A binder for this site on an Escherichia FaeA/PapI family transcriptional regulator faces a mixed surface: lysine and arginine side chains, long and positively charged, lie among aliphatic groups and tyrosine rings, mostly on helices. The problem is to accommodate the charges while covering the greasy parts. The binder here was a nanobody, numbered sequentially along its chain. All structures and binding effects are predictions, not measurements, and could be mistaken.

Target: MKKNHSLIVRFLIAKKNIGVDNVSTREIADSIELTIYQARQQLEYLCQYGVVERISTERGRPTMWRIPC

Starting nanobody: QVQLVESGGGSVQAGGSLRLSCAASGYIYSVRVLGWFRQAPGKEREGVAALRISDGRTYYADSVKGRFTVSLDNAKNTVYLQMNSLKPEDTALYYCAAAILVEGGRIDEDLVLYWGQGTQVTVSA

Modelled complex:
Amino acid sequence: MKKNHSLIVRFLIAKKNIGVDNVSTREIADSIELTIYQARQQLEYLCQYGVVERISTERGRPTMWRIPC
Amino acid sequence: QVQLVESGGGSVQAGGSLRLSCAASGYIYSVRVLGWFRQAPGKEREGVAALRISDGRTYYADSVKGRFTVSLDNAKNTVYLQMNSLKPEDTALYYCAAAILVEGGRIDEDLVLYWGQGTQVTVSA
Repeated sequence: MKKNHSLIVRFLIAKKNIGVDNVSTREIADSIELTIYQARQQLEYLCQYGVVERISTERGRPTMWRIPC
Repeated sequence: QVQLVESGGGSVQAGGSLRLSCAASGYIYSVRVLGWFRQAPGKEREGVAALRISDGRTYYADSVKGRFTVSLDNAKNTVYLQMNSLKPEDTALYYCAAAILVEGGRIDEDLVLYWGQGTQVTVSA
């Protein structure tokens, strides 16, 4: 479970390094072989502690996540 | 990339003191905690001390409380481990670690993003 936290963070750092700041829950889930539900639980936990930020999107758009600056 | 470089290891008699240093360089995205782990020959690596960067709160393994102190010099991006009253059982390879969280009063190895190469501490009886 905690290994998934570090994998998510490493994935987001890698995306930020190539200029992609905002990443969907779906893409994160796919990258570390989790269900969308599992990935969301991990991301909500990380967000609660300020490790990642949830990006509010317009109605009908998927939730995005990023590493805070 | 983040690099962690430890120094200050060496040999000392029981009852002696050593100060380990860990200089951090590069980007430290999502690092919230700096700390120290150690691994004695034939044993699993264990957390020794941790410092939460946001408020400076410190956490210690029971085996080192009162003897070891972790501290951070923000100006130098360097975390220290002051080790006093050293015992032969403190002999180990000491690793600096940069992690995303402290949970349950300790760093889980699975939450470590970056490791140093390790510095040897040997304590003679």

Initially, CDR3 lay against the target's N-terminal helix, from K2 to R10, and reached Y45, Y49 and V51. CDR1 met target I13, K16, G50 and I67. Each design was compared with the parent sequence, meaning the best one so far.

## S30Y+L101W

The S30Y+L101W variant showed reduced predicted binding. In CDR1, S30 had grazed target V9, V51 and I67, while L101 in CDR3 had packed against Y45, Y49 and V51. With both enlarged, no reliable pose emerged. Crowding is plausible, though either ring could have been responsible.

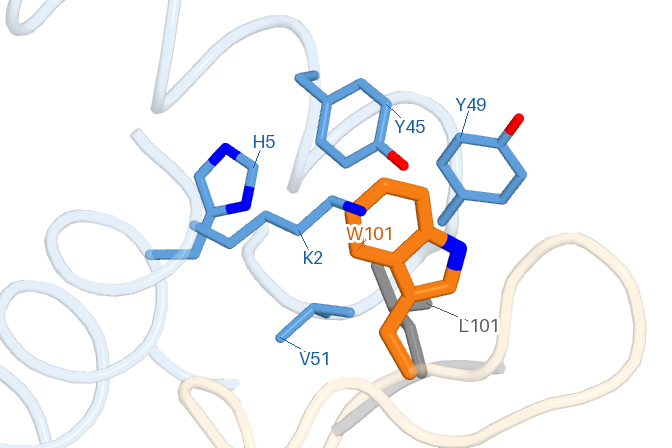
L101W overlaid on the earlier pose near target Y45, Y49 and V51, with the old side chain gray, the new one orange and target residues blue. Here and below, any dashes link polar atoms that lie close in one sampled model; only those that persist from model to model count as bonds in the text.

## Y27H+S30G

With Y27H+S30G, the nanobody was predicted to associate more readily. Neither residue at CDR1 position 27 held a steady target contact, and G30 brushed the same residues as serine had. Binder L101 even lost its packing against Y45 and V51. The contacts don't explain the gain, but the pair became part of the parent sequence.

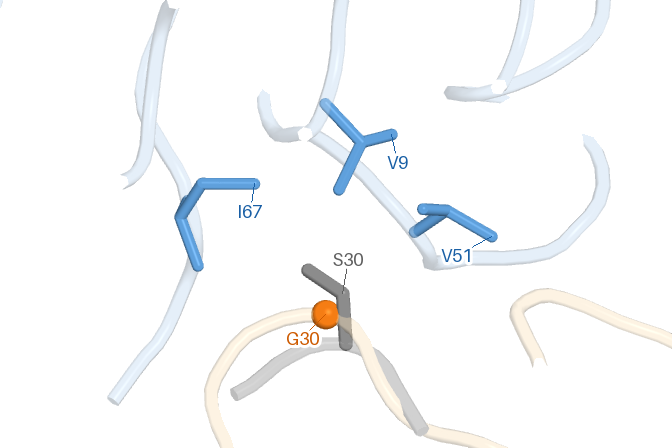
S30G beside target V9, V51 and I67.

## Y29I

Y29I kept predicted binding about steady. The CDR1 tyrosine had rested on target I13, K16 and I67, and isoleucine retained the latter two, suggesting that a ring was dispensable. The parent sequence kept tyrosine.

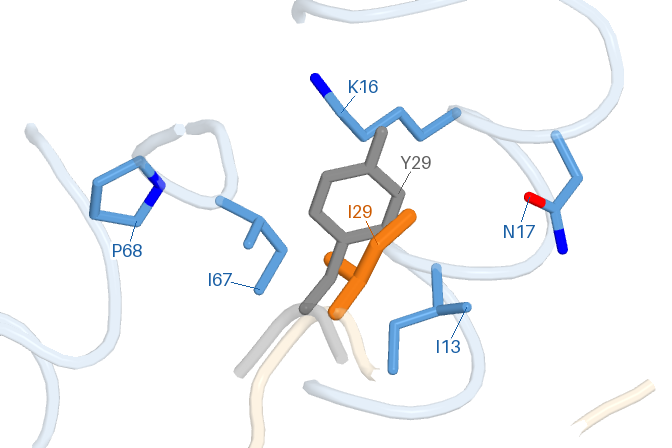
Y29I near target I13, K16 and I67.

## Y29F

The Y29F variant showed essentially unchanged computed binding. Phenylalanine preserved all three packing partners, so the hydroxyl apparently added little. This edit was not carried forward either.

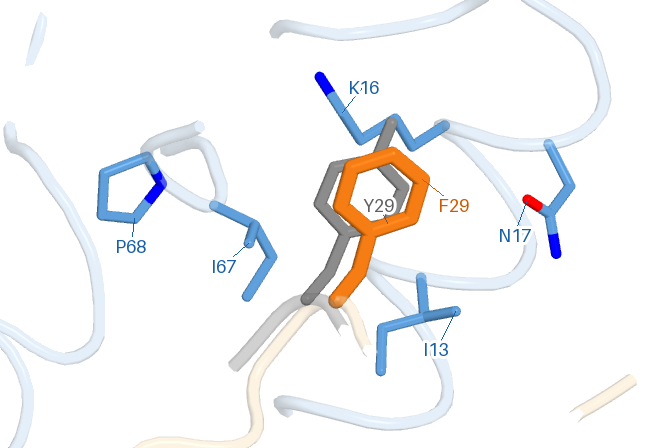
Y29F near target I13, K16 and I67.

## D108I+V112P

D108I+V112P was predicted to associate far less readily than the parent sequence. In CDR3, D108 had formed a salt bridge with target K2, and V112 a backbone hydrogen bond with R10. Isoleucine removes the charge and proline constrains the backbone; either might explain why the model found no dependable pose.

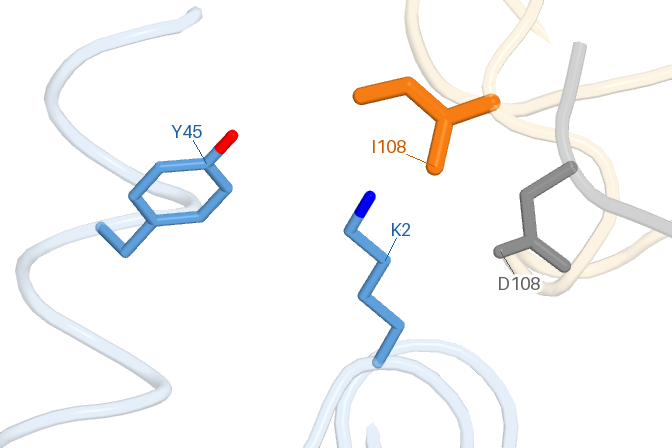
D108I near target K2 and Y45.

## D110N

Here D110N lowered predicted binding. This CDR3 residue kept its backbone hydrogen bond to target S6 but stopped packing against K2, while binder L101 regained Y45. Asparagine is close to aspartate in size, so negative charge near target K2 and K3 probably mattered.

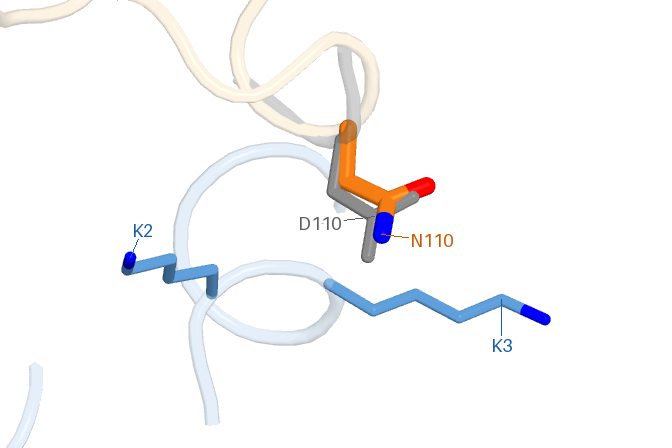
D110N beside target K2 and K3.

## L111H

The L111H variant showed improved predicted binding and became the parent sequence. Leucine at this CDR3 position had been packing only against target K2. Histidine kept that contact and both packed against and hydrogen-bonded to target H5, a likely benefit of its flat, polar ring. Elsewhere in the binder, I100 gained H5 and lost S6, L101 regained V51, and Y29 lost I67.

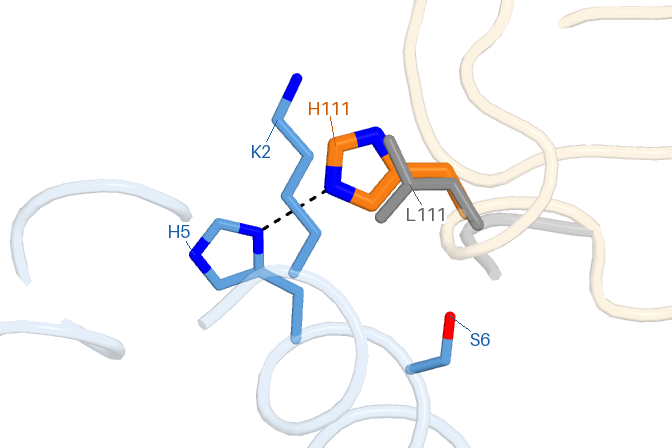
L111H beside target K2, H5 and S6.

## Y114P

With Y114P, the nanobody was expected to associate much less readily. The CDR3 tyrosine had only skimmed target R10 and I13, yet the variant had no trustworthy pose. Such light contacts hardly explain the loss; proline may have distorted the base of the loop.

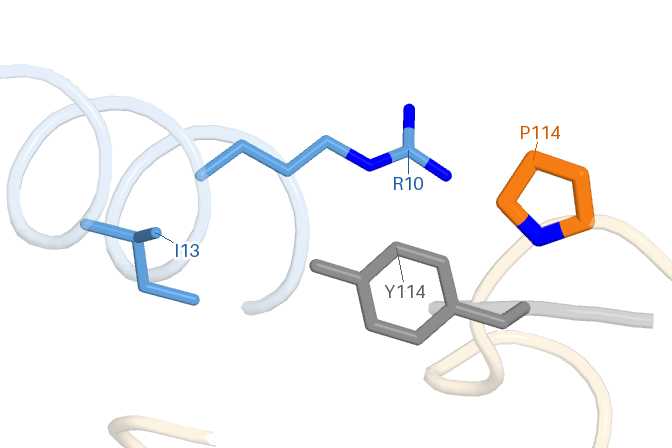
Y114P near target R10 and I13.

## L101K+D108Q

L101K+D108Q sharply lowered predicted binding. It put a charge where leucine had covered target Y49 and V51, and neutralized the salt-bridge partner of target K2. No convincing pose remained. Both changes look chemically unfavorable, but their effects could not be separated.

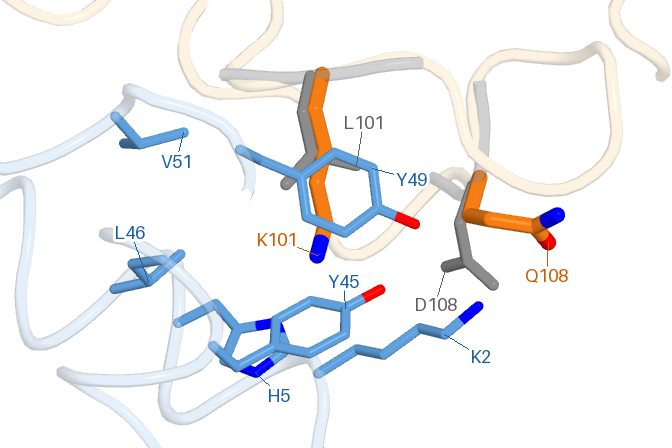
L101K and D108Q overlaid on the earlier pose near target K2, Y45, Y49 and V51.

## V112F

The V112F variant showed greatly reduced predicted binding and could not be placed reliably. By this stage, valine made only glancing contact with target S6 and R10. The bulky ring may have upset the shape of CDR3, although the contacts give no direct explanation.

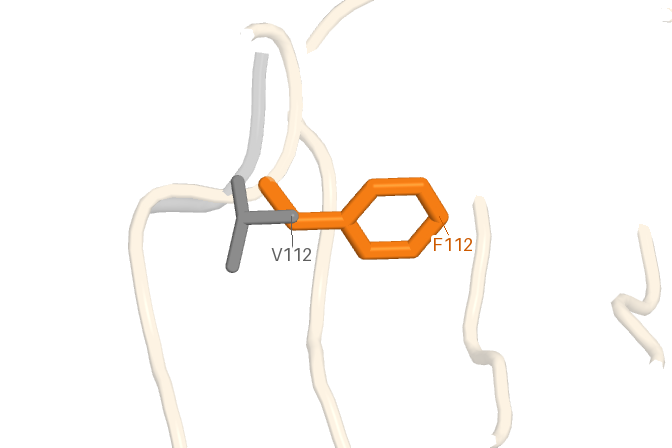
V112F overlaid on the earlier pose, with no target residue close enough to draw.

## L101I

L101I was predicted to associate less readily than the parent sequence. Isoleucine kept target Y49 and V51 and added Y45, while binder E103 gained packing and a hydrogen bond with Y49. Those additions leave the decline unexplained. Perhaps branching next to the backbone suited this position less well.

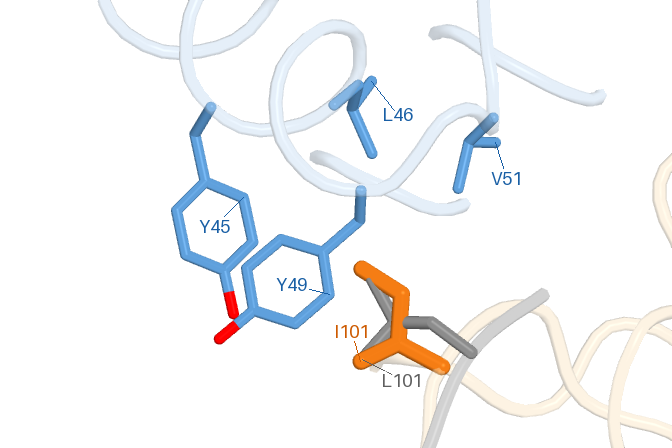
L101I among target Y45, L46, Y49 and V51.

## E103W+L113V

Here E103W+L113V lowered modelled binding steeply, leaving the pose uncertain. In CDR3, E103 had made a salt bridge with target K2 and a hydrogen bond with Y45. L113 had packed against S6, V9 and R10, with a backbone hydrogen bond to R10. Losing the acid, adding a large ring or shortening the leucine could each have hurt.

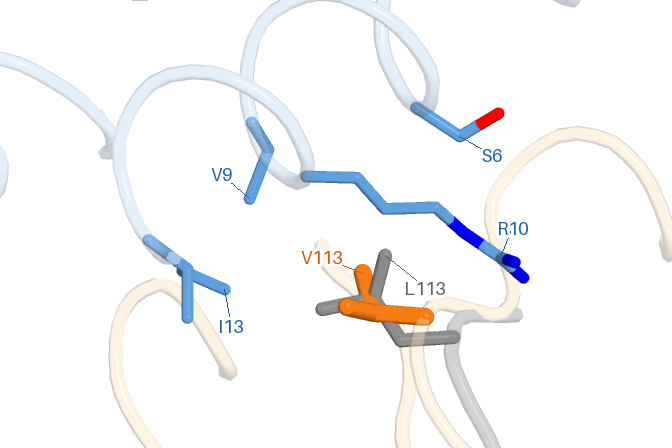
L113V near target S6, V9, R10 and I13.

## L113G

The L113G variant showed far weaker predicted binding, with no credible pose. Glycine can still form backbone hydrogen bonds, but it offers no side chain to lay against the target helix and makes the loop more flexible. Both effects may have contributed.

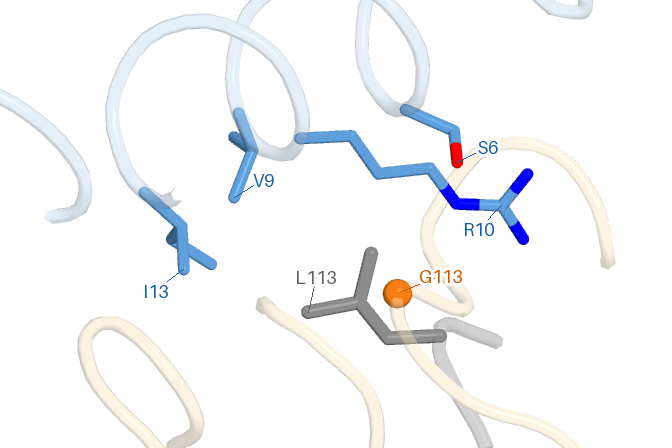
L113G near target S6, V9, R10 and I13.

## Y29S+G30N

With Y29S+G30N, the nanobody was predicted to associate far less readily. Serine made no steady contact where tyrosine had covered target I13 and K16. Asparagine packed against I13, which glycine had merely brushed. Lost hydrophobic cover would fit the earlier tolerance of isoleucine and phenylalanine, but replacing glycine may also have been costly.

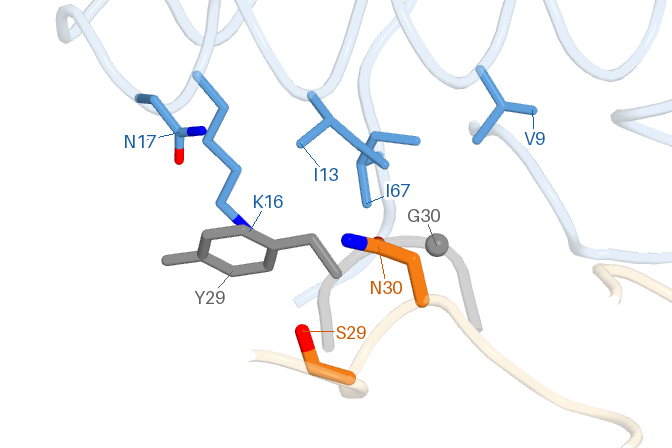
Y29S and G30N near target V9, I13, K16 and I67.

## L113I

L113I left predicted binding roughly level and was not adopted. Isoleucine gave up packing with target S6 and V9 but kept both the packing and the backbone hydrogen bond with R10. Set beside the glycine result, this suggests that hydrophobic bulk against R10 mattered more than its exact shape.

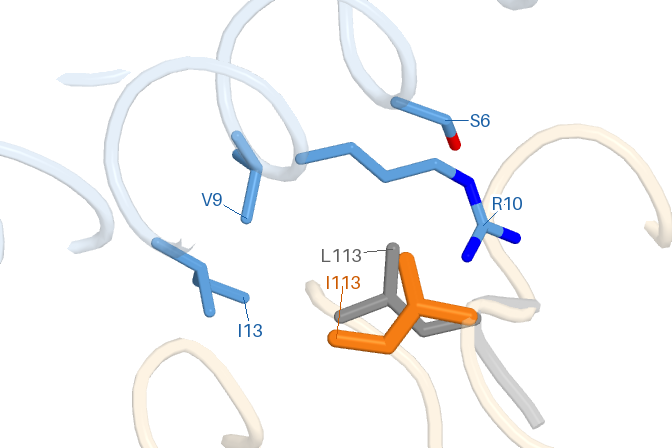
L113I near target S6, V9, R10 and I13.

## R32N

The R32N variant showed greatly improved predicted binding and was carried forward. The CDR1 arginine had hydrogen-bonded to the backbone of target G50 and packed against G50 and V51. Asparagine only grazed V51, and binder L113 lost its packing with S6. Thinner contacts don't account for the gain. Possibly a long, positive side chain had been costly to hold against this lysine-rich target.

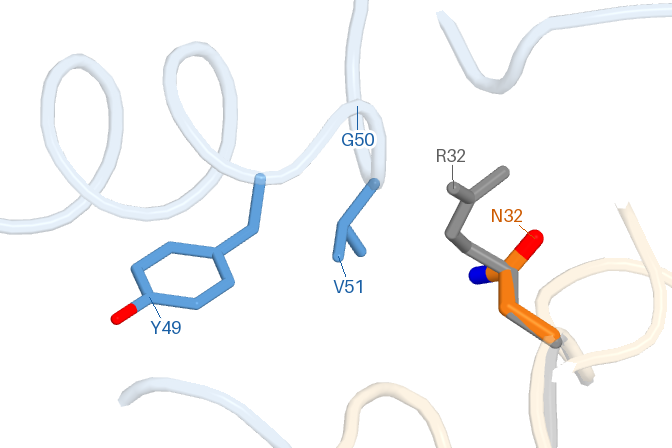
R32N near target Y49, G50 and V51.

## What this target wants from a binder

The best design carried Y27H+S30G+R32N+L111H. Its modelled interface was confident, and its predicted binding was far better than that of the starting nanobody.

Final nanobody: QVQLVESGGGSVQAGGSLRLSCAASGHIYGVNVLGWFRQAPGKEREGVAALRISDGRTYYADSVKGRFTVSLDNAKNTVYLQMNSLKPEDTALYYCAAAILVEGGRIDEDHVLYWGQGTQVTVSA

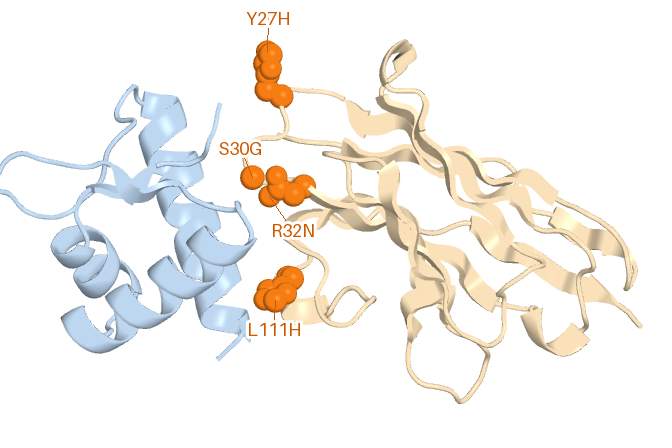
The whole final complex, with the target pale blue, the binder pale orange and side chains that differ from the start as orange spheres.

The predictions favor an acidic CDR3 around target K2 and K3. Binder E103 kept its salt bridge to K2, with D108 and D110 packed alongside, though only D110 was tested alone. Next to them, histidine was preferred to leucine at 111, where it hydrogen-bonded to target H5.

They also favor hydrophobic cover: leucine at 101 over target Y49 and V51, leucine or isoleucine at 113 against R10, and tyrosine, phenylalanine or isoleucine at 29 against K16 and its neighbors. Binder I100 covered target H5 and V9 but was never varied. At 32, small, neutral asparagine was strongly preferred to arginine, while H27 and G30 were supported only as a pair.

The predictions argue against neutralizing D110, swapping L101 for isoleucine, or placing phenylalanine at 112, glycine at 113 or proline at 114. Lightly contacting positions were not necessarily free to change, and extra contacts did not guarantee better predicted binding.